Mutations in a nanobody designed against TonB

The target is the energy transducer TonB from Flavobacterium: MAKQFTTPKVKGLVGKVYMSFIIEKDGSISEIKVLRDSGYGTGEEAIRVLNNSPKWLPGEQDGRKVRCAFSLPINIDTR

The starting nanobody, numbered sequentially along its chain, is: QVQLVESGGGLVQPGRSLRLSCAASGYSSSINLMAWYRQAPGKQRELVASIMSDGTPRYADSVKGRFTISRDNGKNTVYLQMNSLKPEDTAVYYCNVDISEYWGQGTQVTVSS

Every structure and every verdict on binding here comes from computation rather than experiment.

The first candidate carries Ser28Thr/Ile99Phe/Glu101Gly and is predicted to bind more loosely than the starting design, which serves as the baseline. In that design, Ser28 in CDR1 has no lasting contact. In CDR3, Ile99 rests against target Trp56, Leu72 and Ile74, and Glu101 lies on target Val49, near the like charge of Glu45. The candidate cannot be placed reliably on the target. A rigid ring at 99 or a lost side chain at 101 could be responsible, but the effects cannot be separated.

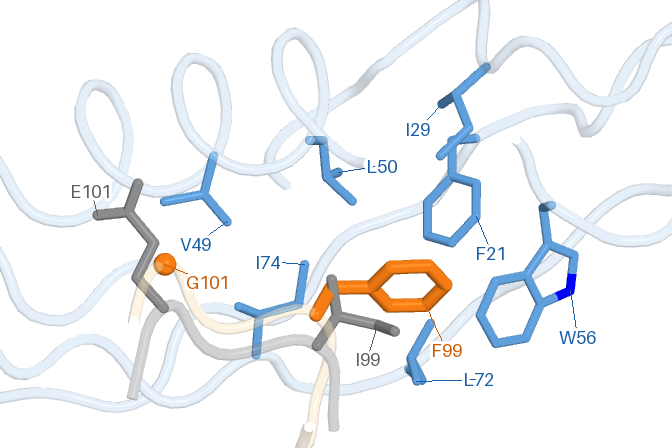
Ile99Phe and Glu101Gly near target Val49, Trp56, Leu72 and Ile74, with old side chains gray, new ones orange and target residues blue. The close-ups each come from a single predicted structure, whose polar contacts are dashed; the text follows the consensus of the predictions, so the two can differ.

If the binder is given Ser30Arg, it is expected to bind about as well as before. Ser30 in CDR1 only grazes target Lys16, and the arginine only grazes target Asn75. The long, charged side chain apparently finds no partner, and the baseline keeps serine.

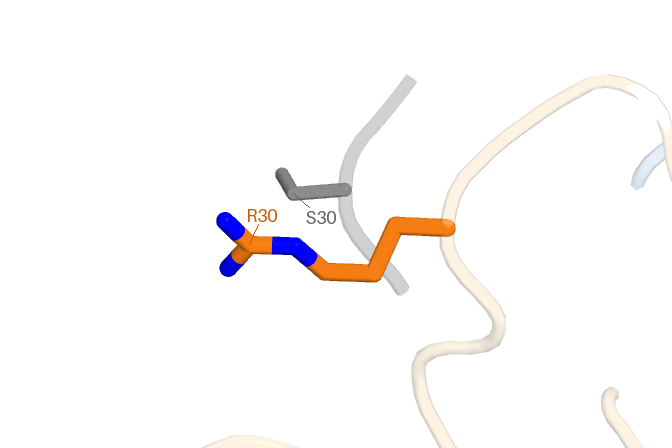
Ser30Arg, with no target residue near enough to be drawn.

The complex bearing Val97Asn is predicted to be looser than the baseline. Val97 in CDR3 hydrogen-bonds to target Asn75 through its backbone, and the candidate has no dependable binding mode. Asparagine has the same backbone groups, so the contact alone does not explain this. Valine may help hold the loop in shape, and it stays.

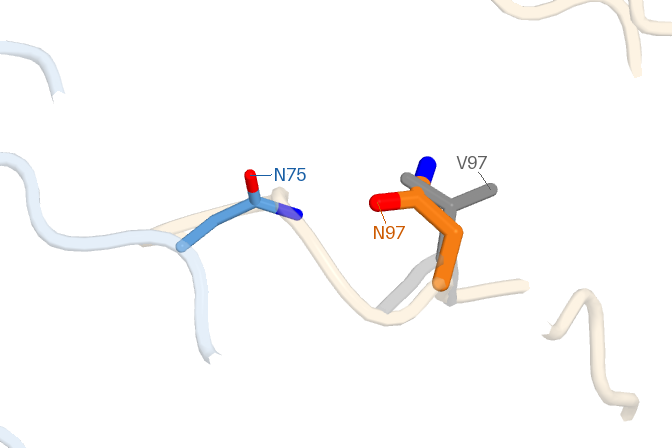
Val97Asn beside target Asn75, overlaid on the baseline's pose.

Consider Leu33Met, which raises the predicted affinity. Before and after the mutation, this CDR1 side chain lies against target Trp56, Phe70 and Leu72. Since the partners are unchanged, the gain plausibly comes from fit: methionine is unbranched and flexible, and may settle more closely on this hydrophobic surface. The candidate becomes the baseline.

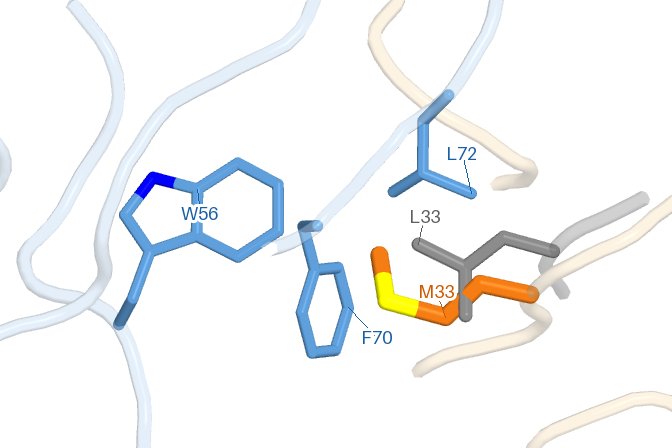
Leu33Met against target Trp56, Phe70 and Leu72.

For Arg58Glu, the predicted change in binding is a large decrease. Arg58 in CDR2 donates a hydrogen bond to the backbone of target Leu57 and lies along Leu57 and Gly59. Glutamate is shorter, oppositely charged and unable to donate to a backbone carbonyl, which may be why no convincing complex emerges. Arginine is retained.

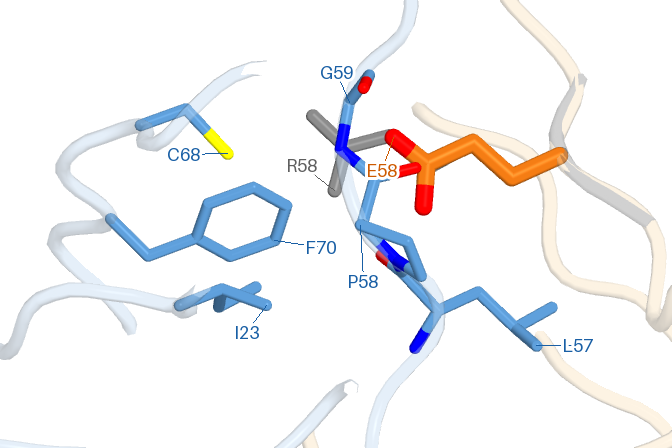
Arg58Glu near target Leu57, Pro58 and Gly59, overlaid on the baseline's pose.

Next under evaluation is Met33Asn/Arg58Trp/Tyr59Met, and the result is a far looser predicted binder whose position on the target is uncertain. It puts a polar amide where Met33 meets target Trp56, Phe70 and Leu72, removes the arginine that bonds to target Leu57, and replaces Tyr59 in CDR2, which only brushes that leucine. The first two are the likelier causes, though neither is isolated here. The baseline stands.

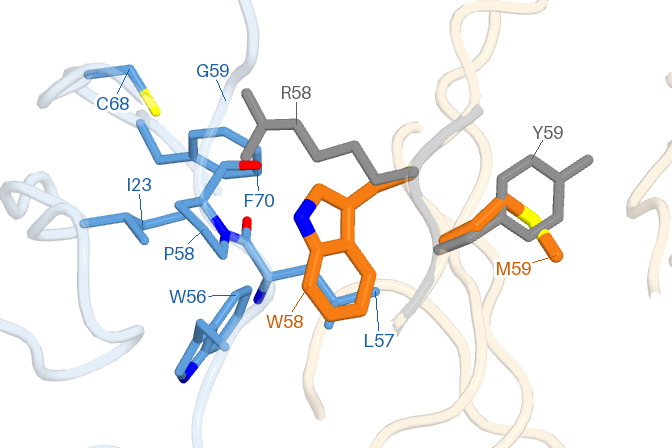
Arg58Trp and Tyr59Met near target Trp56, Leu57 and Phe70, overlaid on the baseline's pose.

Given Tyr27Thr/Arg58Tyr/Asp98Glu, the binder is expected to bind much worse, and the mutations are dropped. In the baseline, Tyr27 in CDR1 skims target Asn75, and Asp98 in CDR3 lightly touches target Leu72, Pro73 and Asn75. No trustworthy arrangement is found for the candidate. Losing Arg58 again is a reasonable suspect, although the other two mutations may contribute.

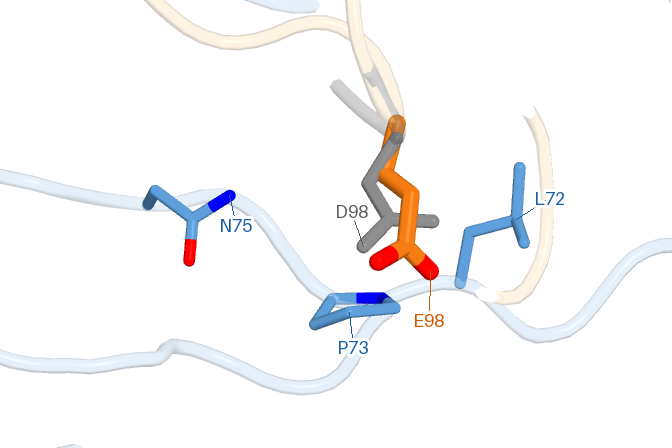
Asp98Glu near target Leu72, Pro73 and Asn75, overlaid on the baseline's pose.

The complex with Ile99His is likely to be far looser. Ile99 sits among target Leu50, Trp56, Leu72 and Ile74, all of them hydrophobic. Histidine brings a flat, polar ring whose nitrogens would probably lack hydrogen-bond partners there, and the model no longer settles on a clear pose. Isoleucine stays.

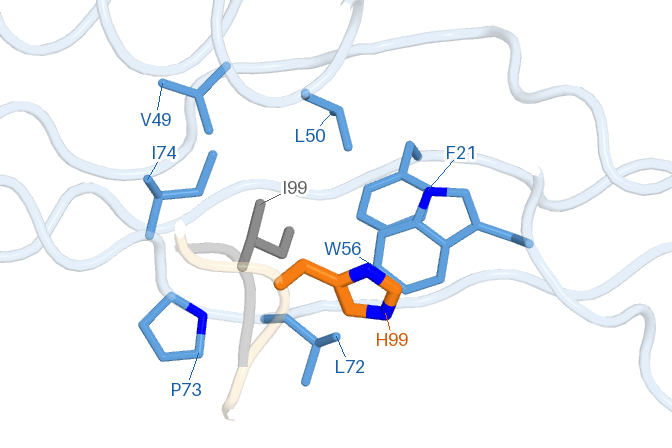
Ile99His among target Leu50, Trp56, Leu72 and Ile74, overlaid on the baseline's pose.

Take Ser28Thr/Glu101Tyr, for which the computed affinity rises. Neither residue at 28 keeps a steady contact. In the current baseline, Glu101 lies on target Val49 and forms a salt bridge with Arg48, but also sits near Glu45. Tyrosine gives up both the attraction and the repulsion, and rests on target Val49 and Ile76. The binder's Tyr102 also gains a hydrogen bond to the backbone of target Asp77. Nonpolar contact at 101 may be worth more than the salt bridge, though the mutation is not tested alone. Both mutations enter the baseline.

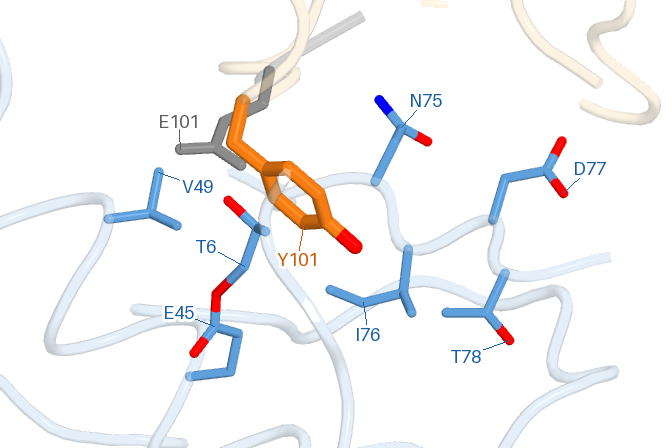
Glu101Tyr near target Glu45, Val49, Ile76 and Asp77.

With Asp98Gln, the predicted change is a steep drop in binding. Asp98 now lies against target Pro73 and hydrogen-bonds to target Asn75 through its own backbone. Glutamine is longer and neutral, and it leaves the binding mode unresolved. The short carboxylate may steady CDR3 or suit the nearby target Lys16, with which it forms a salt bridge in the starting design. Aspartate is kept.

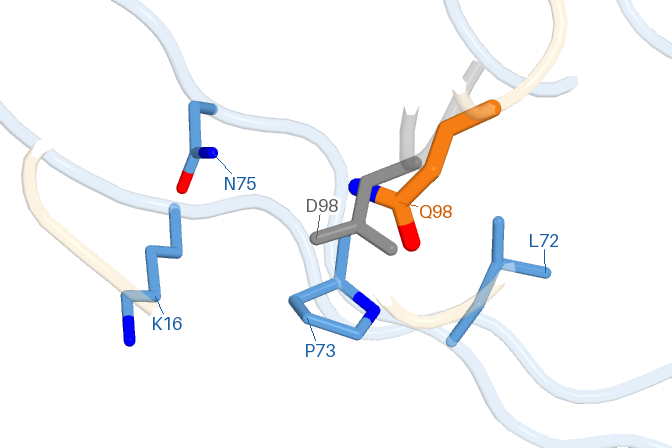
Asp98Gln near target Lys16, Pro73 and Asn75, overlaid on the baseline's pose.

The candidate bearing Tyr27Arg/Asp98Phe/Ile99Tyr is predicted to be a much looser binder than the baseline. It replaces Tyr27, now hydrogen-bonded to target Asn75, along with Asp98 beside target Pro73 and Ile99 against target Trp56 and Ile74. No reliable complex is obtained. Two adjacent aromatic rings may crowd CDR3, but the blame cannot be apportioned, and none of the three is kept.

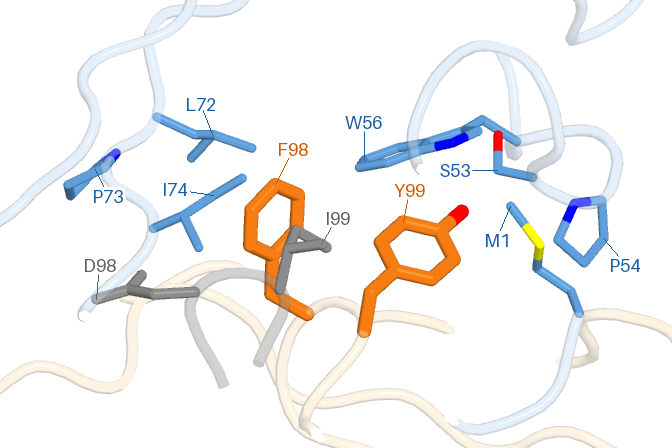
Asp98Phe and Ile99Tyr near target Trp56, Leu72, Pro73 and Ile74.

If the binder receives Ser29Gly/Thr56Ser/Tyr101Ile, it is expected to bind much better. Ser29 in CDR1 hydrogen-bonds to target Lys16. Glycine hardly reaches that lysine, but the backbone of the binder's Thr28 now bonds to it. Position 56 in CDR2 has no persistent contact either way. Ile101 keeps target Val49 and exchanges Ile76 for Phe5 and Ile74. At the binder's N-terminus, Gln1 gains a hydrogen bond to the backbone of target Arg79, and Val2 meets target Asp77. A compact hydrophobe at 101 and a more flexible CDR1 may together let the binder seat more closely. All three pass into the baseline, with their separate shares unknown.

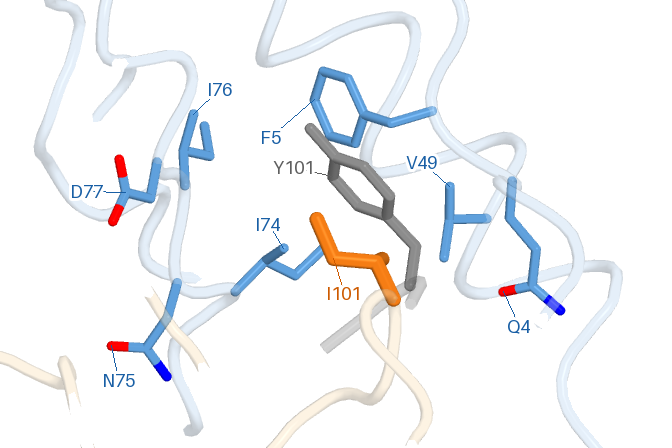
Tyr101Ile near target Phe5, Val49, Ile74 and Ile76.

The complex formed with Asp98Ser is modelled as far looser. In this baseline, Asp98 rests on target Pro73 and hydrogen-bonds to target Asn75, whereas the serine candidate finds no secure placement. Since both a smaller and a longer neutral side chain fare badly, the position seems to need the charge or exact geometry of aspartate, which remains.

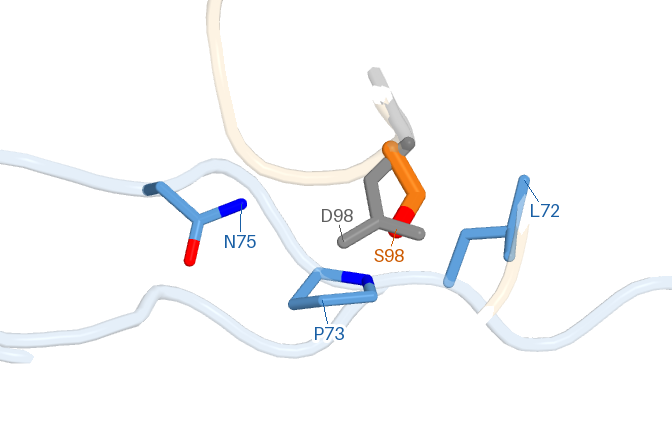
Asp98Ser near target Leu72, Pro73 and Asn75, overlaid on the baseline's pose.

Consider Asn32Leu, which sharply lowers the predicted affinity. Asn32 in CDR1 lies against target Leu72, while leucine meets target Phe70 instead. Far from the mutation, the binder's Gln1 and Val2 lose their contacts with target Arg79 and Asp77, and its Lys64 is no longer near the like charge of target Lys65. These scattered changes suggest that the whole binder shifts, at a cost that the added hydrophobicity does not repay. Asparagine stays.

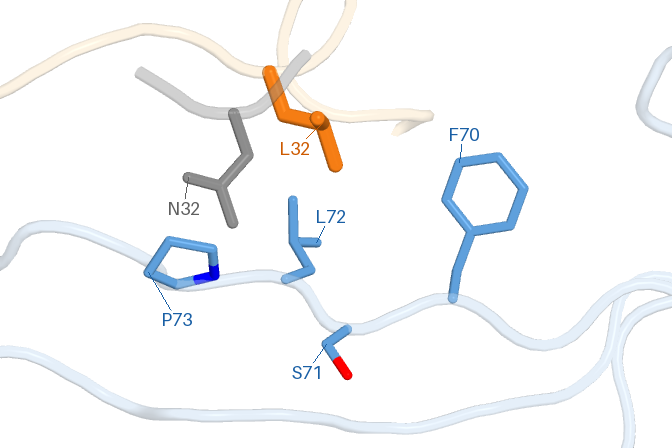
Asn32Leu beside target Phe70, Leu72 and Pro73.

For Gly29Ser/Ser53Arg/Ile99Phe, the computed change in binding is a large decrease, and the baseline is unchanged. Gly29 only brushes target Lys16, and Ser53 in CDR2 has no regular partner. Ile99, however, is now surrounded by target Met19, Leu50, Leu72, Pro73 and Ile74, with a backbone-to-backbone hydrogen bond to Pro73. The candidate has no credible pose. Phenylalanine may not fit so close a site, though again it does not come alone.

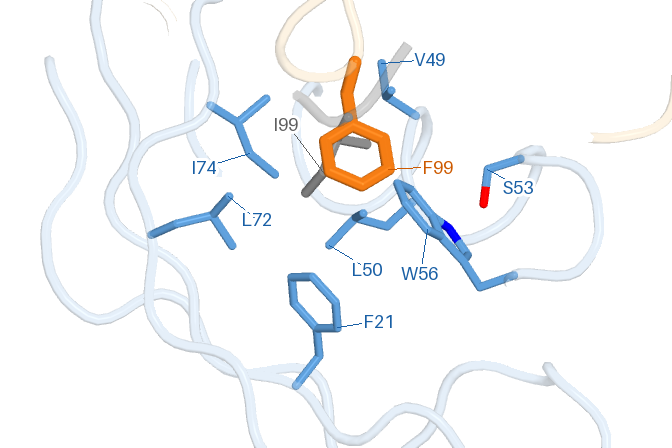
Ile99Phe among target Leu50, Trp56, Leu72 and Ile74.

Evaluation of Asn32Leu/Arg58Ser gives a far looser predicted binder with no well-defined position, and it is set aside. Asn32 touches target Leu72, while Arg58 bonds to the backbone of target Leu57 and lies across Leu57, Pro58 and Phe70. Serine is probably too short to do the same, but Asn32Leu is already costly alone, so the effect of serine is uncertain.

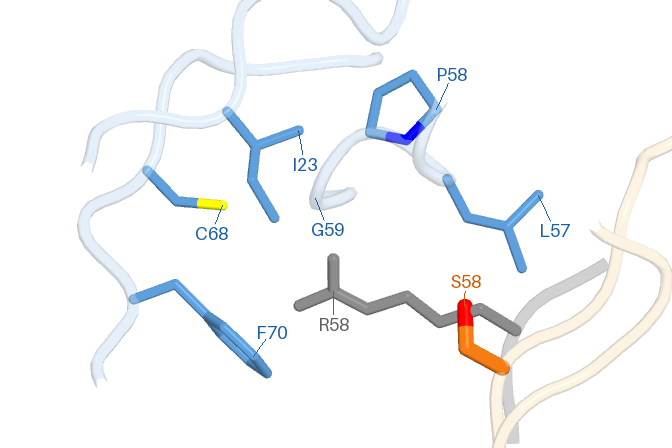
Arg58Ser near target Leu57, Pro58 and Phe70.

Given Arg58Tyr/Ser100Arg, the binder will likely bind much worse, and neither mutation is kept. Ser100 in CDR3 makes only glancing contact with target Gln4 and Val49, and a bulky arginine may be hard to accommodate there. Tyrosine at 58 may fail to reproduce the arginine's bond to target Leu57. With no dependable model of the complex, both explanations remain open.

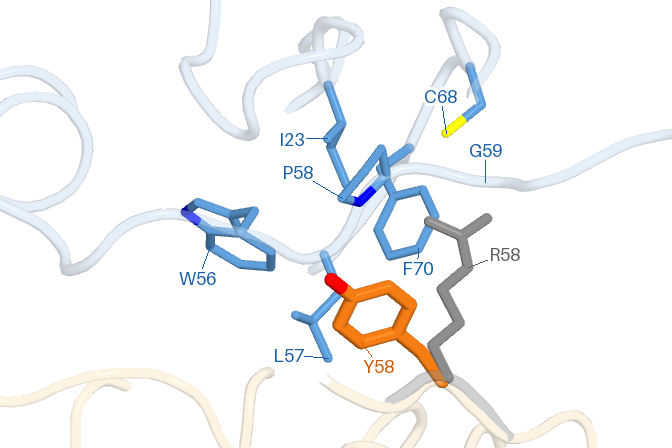
Arg58Tyr near target Leu57, Pro58 and Phe70, overlaid on the baseline's pose.

The best design carries Ser28Thr/Ser29Gly/Leu33Met/Thr56Ser/Glu101Ile. Its interface is modelled with confidence, and it is predicted to bind far better than the starting design.

Its sequence is: QVQLVESGGGLVQPGRSLRLSCAASGYTGSINMMAWYRQAPGKQRELVASIMSDGSPRYADSVKGRFTISRDNGKNTVYLQMNSLKPEDTAVYYCNVDISIYWGQGTQVTVSS

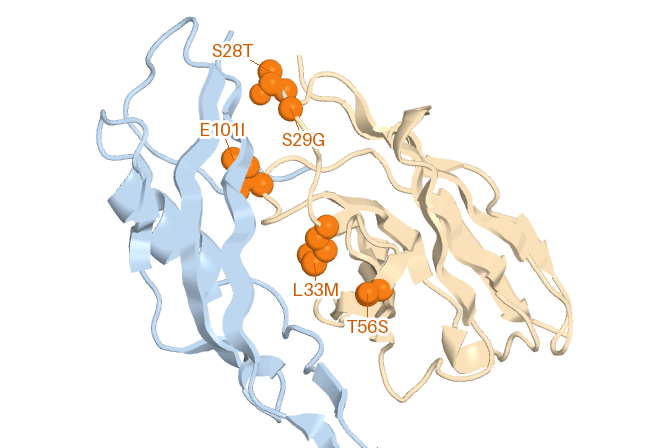
The whole final complex, with the target pale blue, the binder pale orange and the side chains that differ from the start as orange spheres.

The predictions favor a binder that covers the hydrophobic surface of TonB with well-fitted, nonaromatic side chains at three positions. These are methionine at 33 against target Trp56 and Leu72, isoleucine at 99 among target Met19, Leu50, Leu72 and Ile74, and isoleucine at 101 against target Phe5, Val49 and Ile74. The last is supported only in combination with Gly29 and Ser56.

Around this core, they favor keeping Arg58 to bond to the backbone of target Leu57, Asp98 beside target Pro73 and Asn75, Asn32 against target Leu72, and Val97 in CDR3. Binder residues 28 and 30 hold target Lys16 through their backbones. Untested framework contacts complete the interface, with Tyr37 and Leu47 on target Pro54, Trp56 and Leu57, and Asp61 and Lys64 paired with target Lys65 and Glu60.

The predictions argue against glutamate at 58, histidine at 99, neutral substitutes at 98, asparagine at 97 and leucine at 32. Every candidate with an aromatic ring at 58 or 99 also fares worse, although most of these carry other mutations too.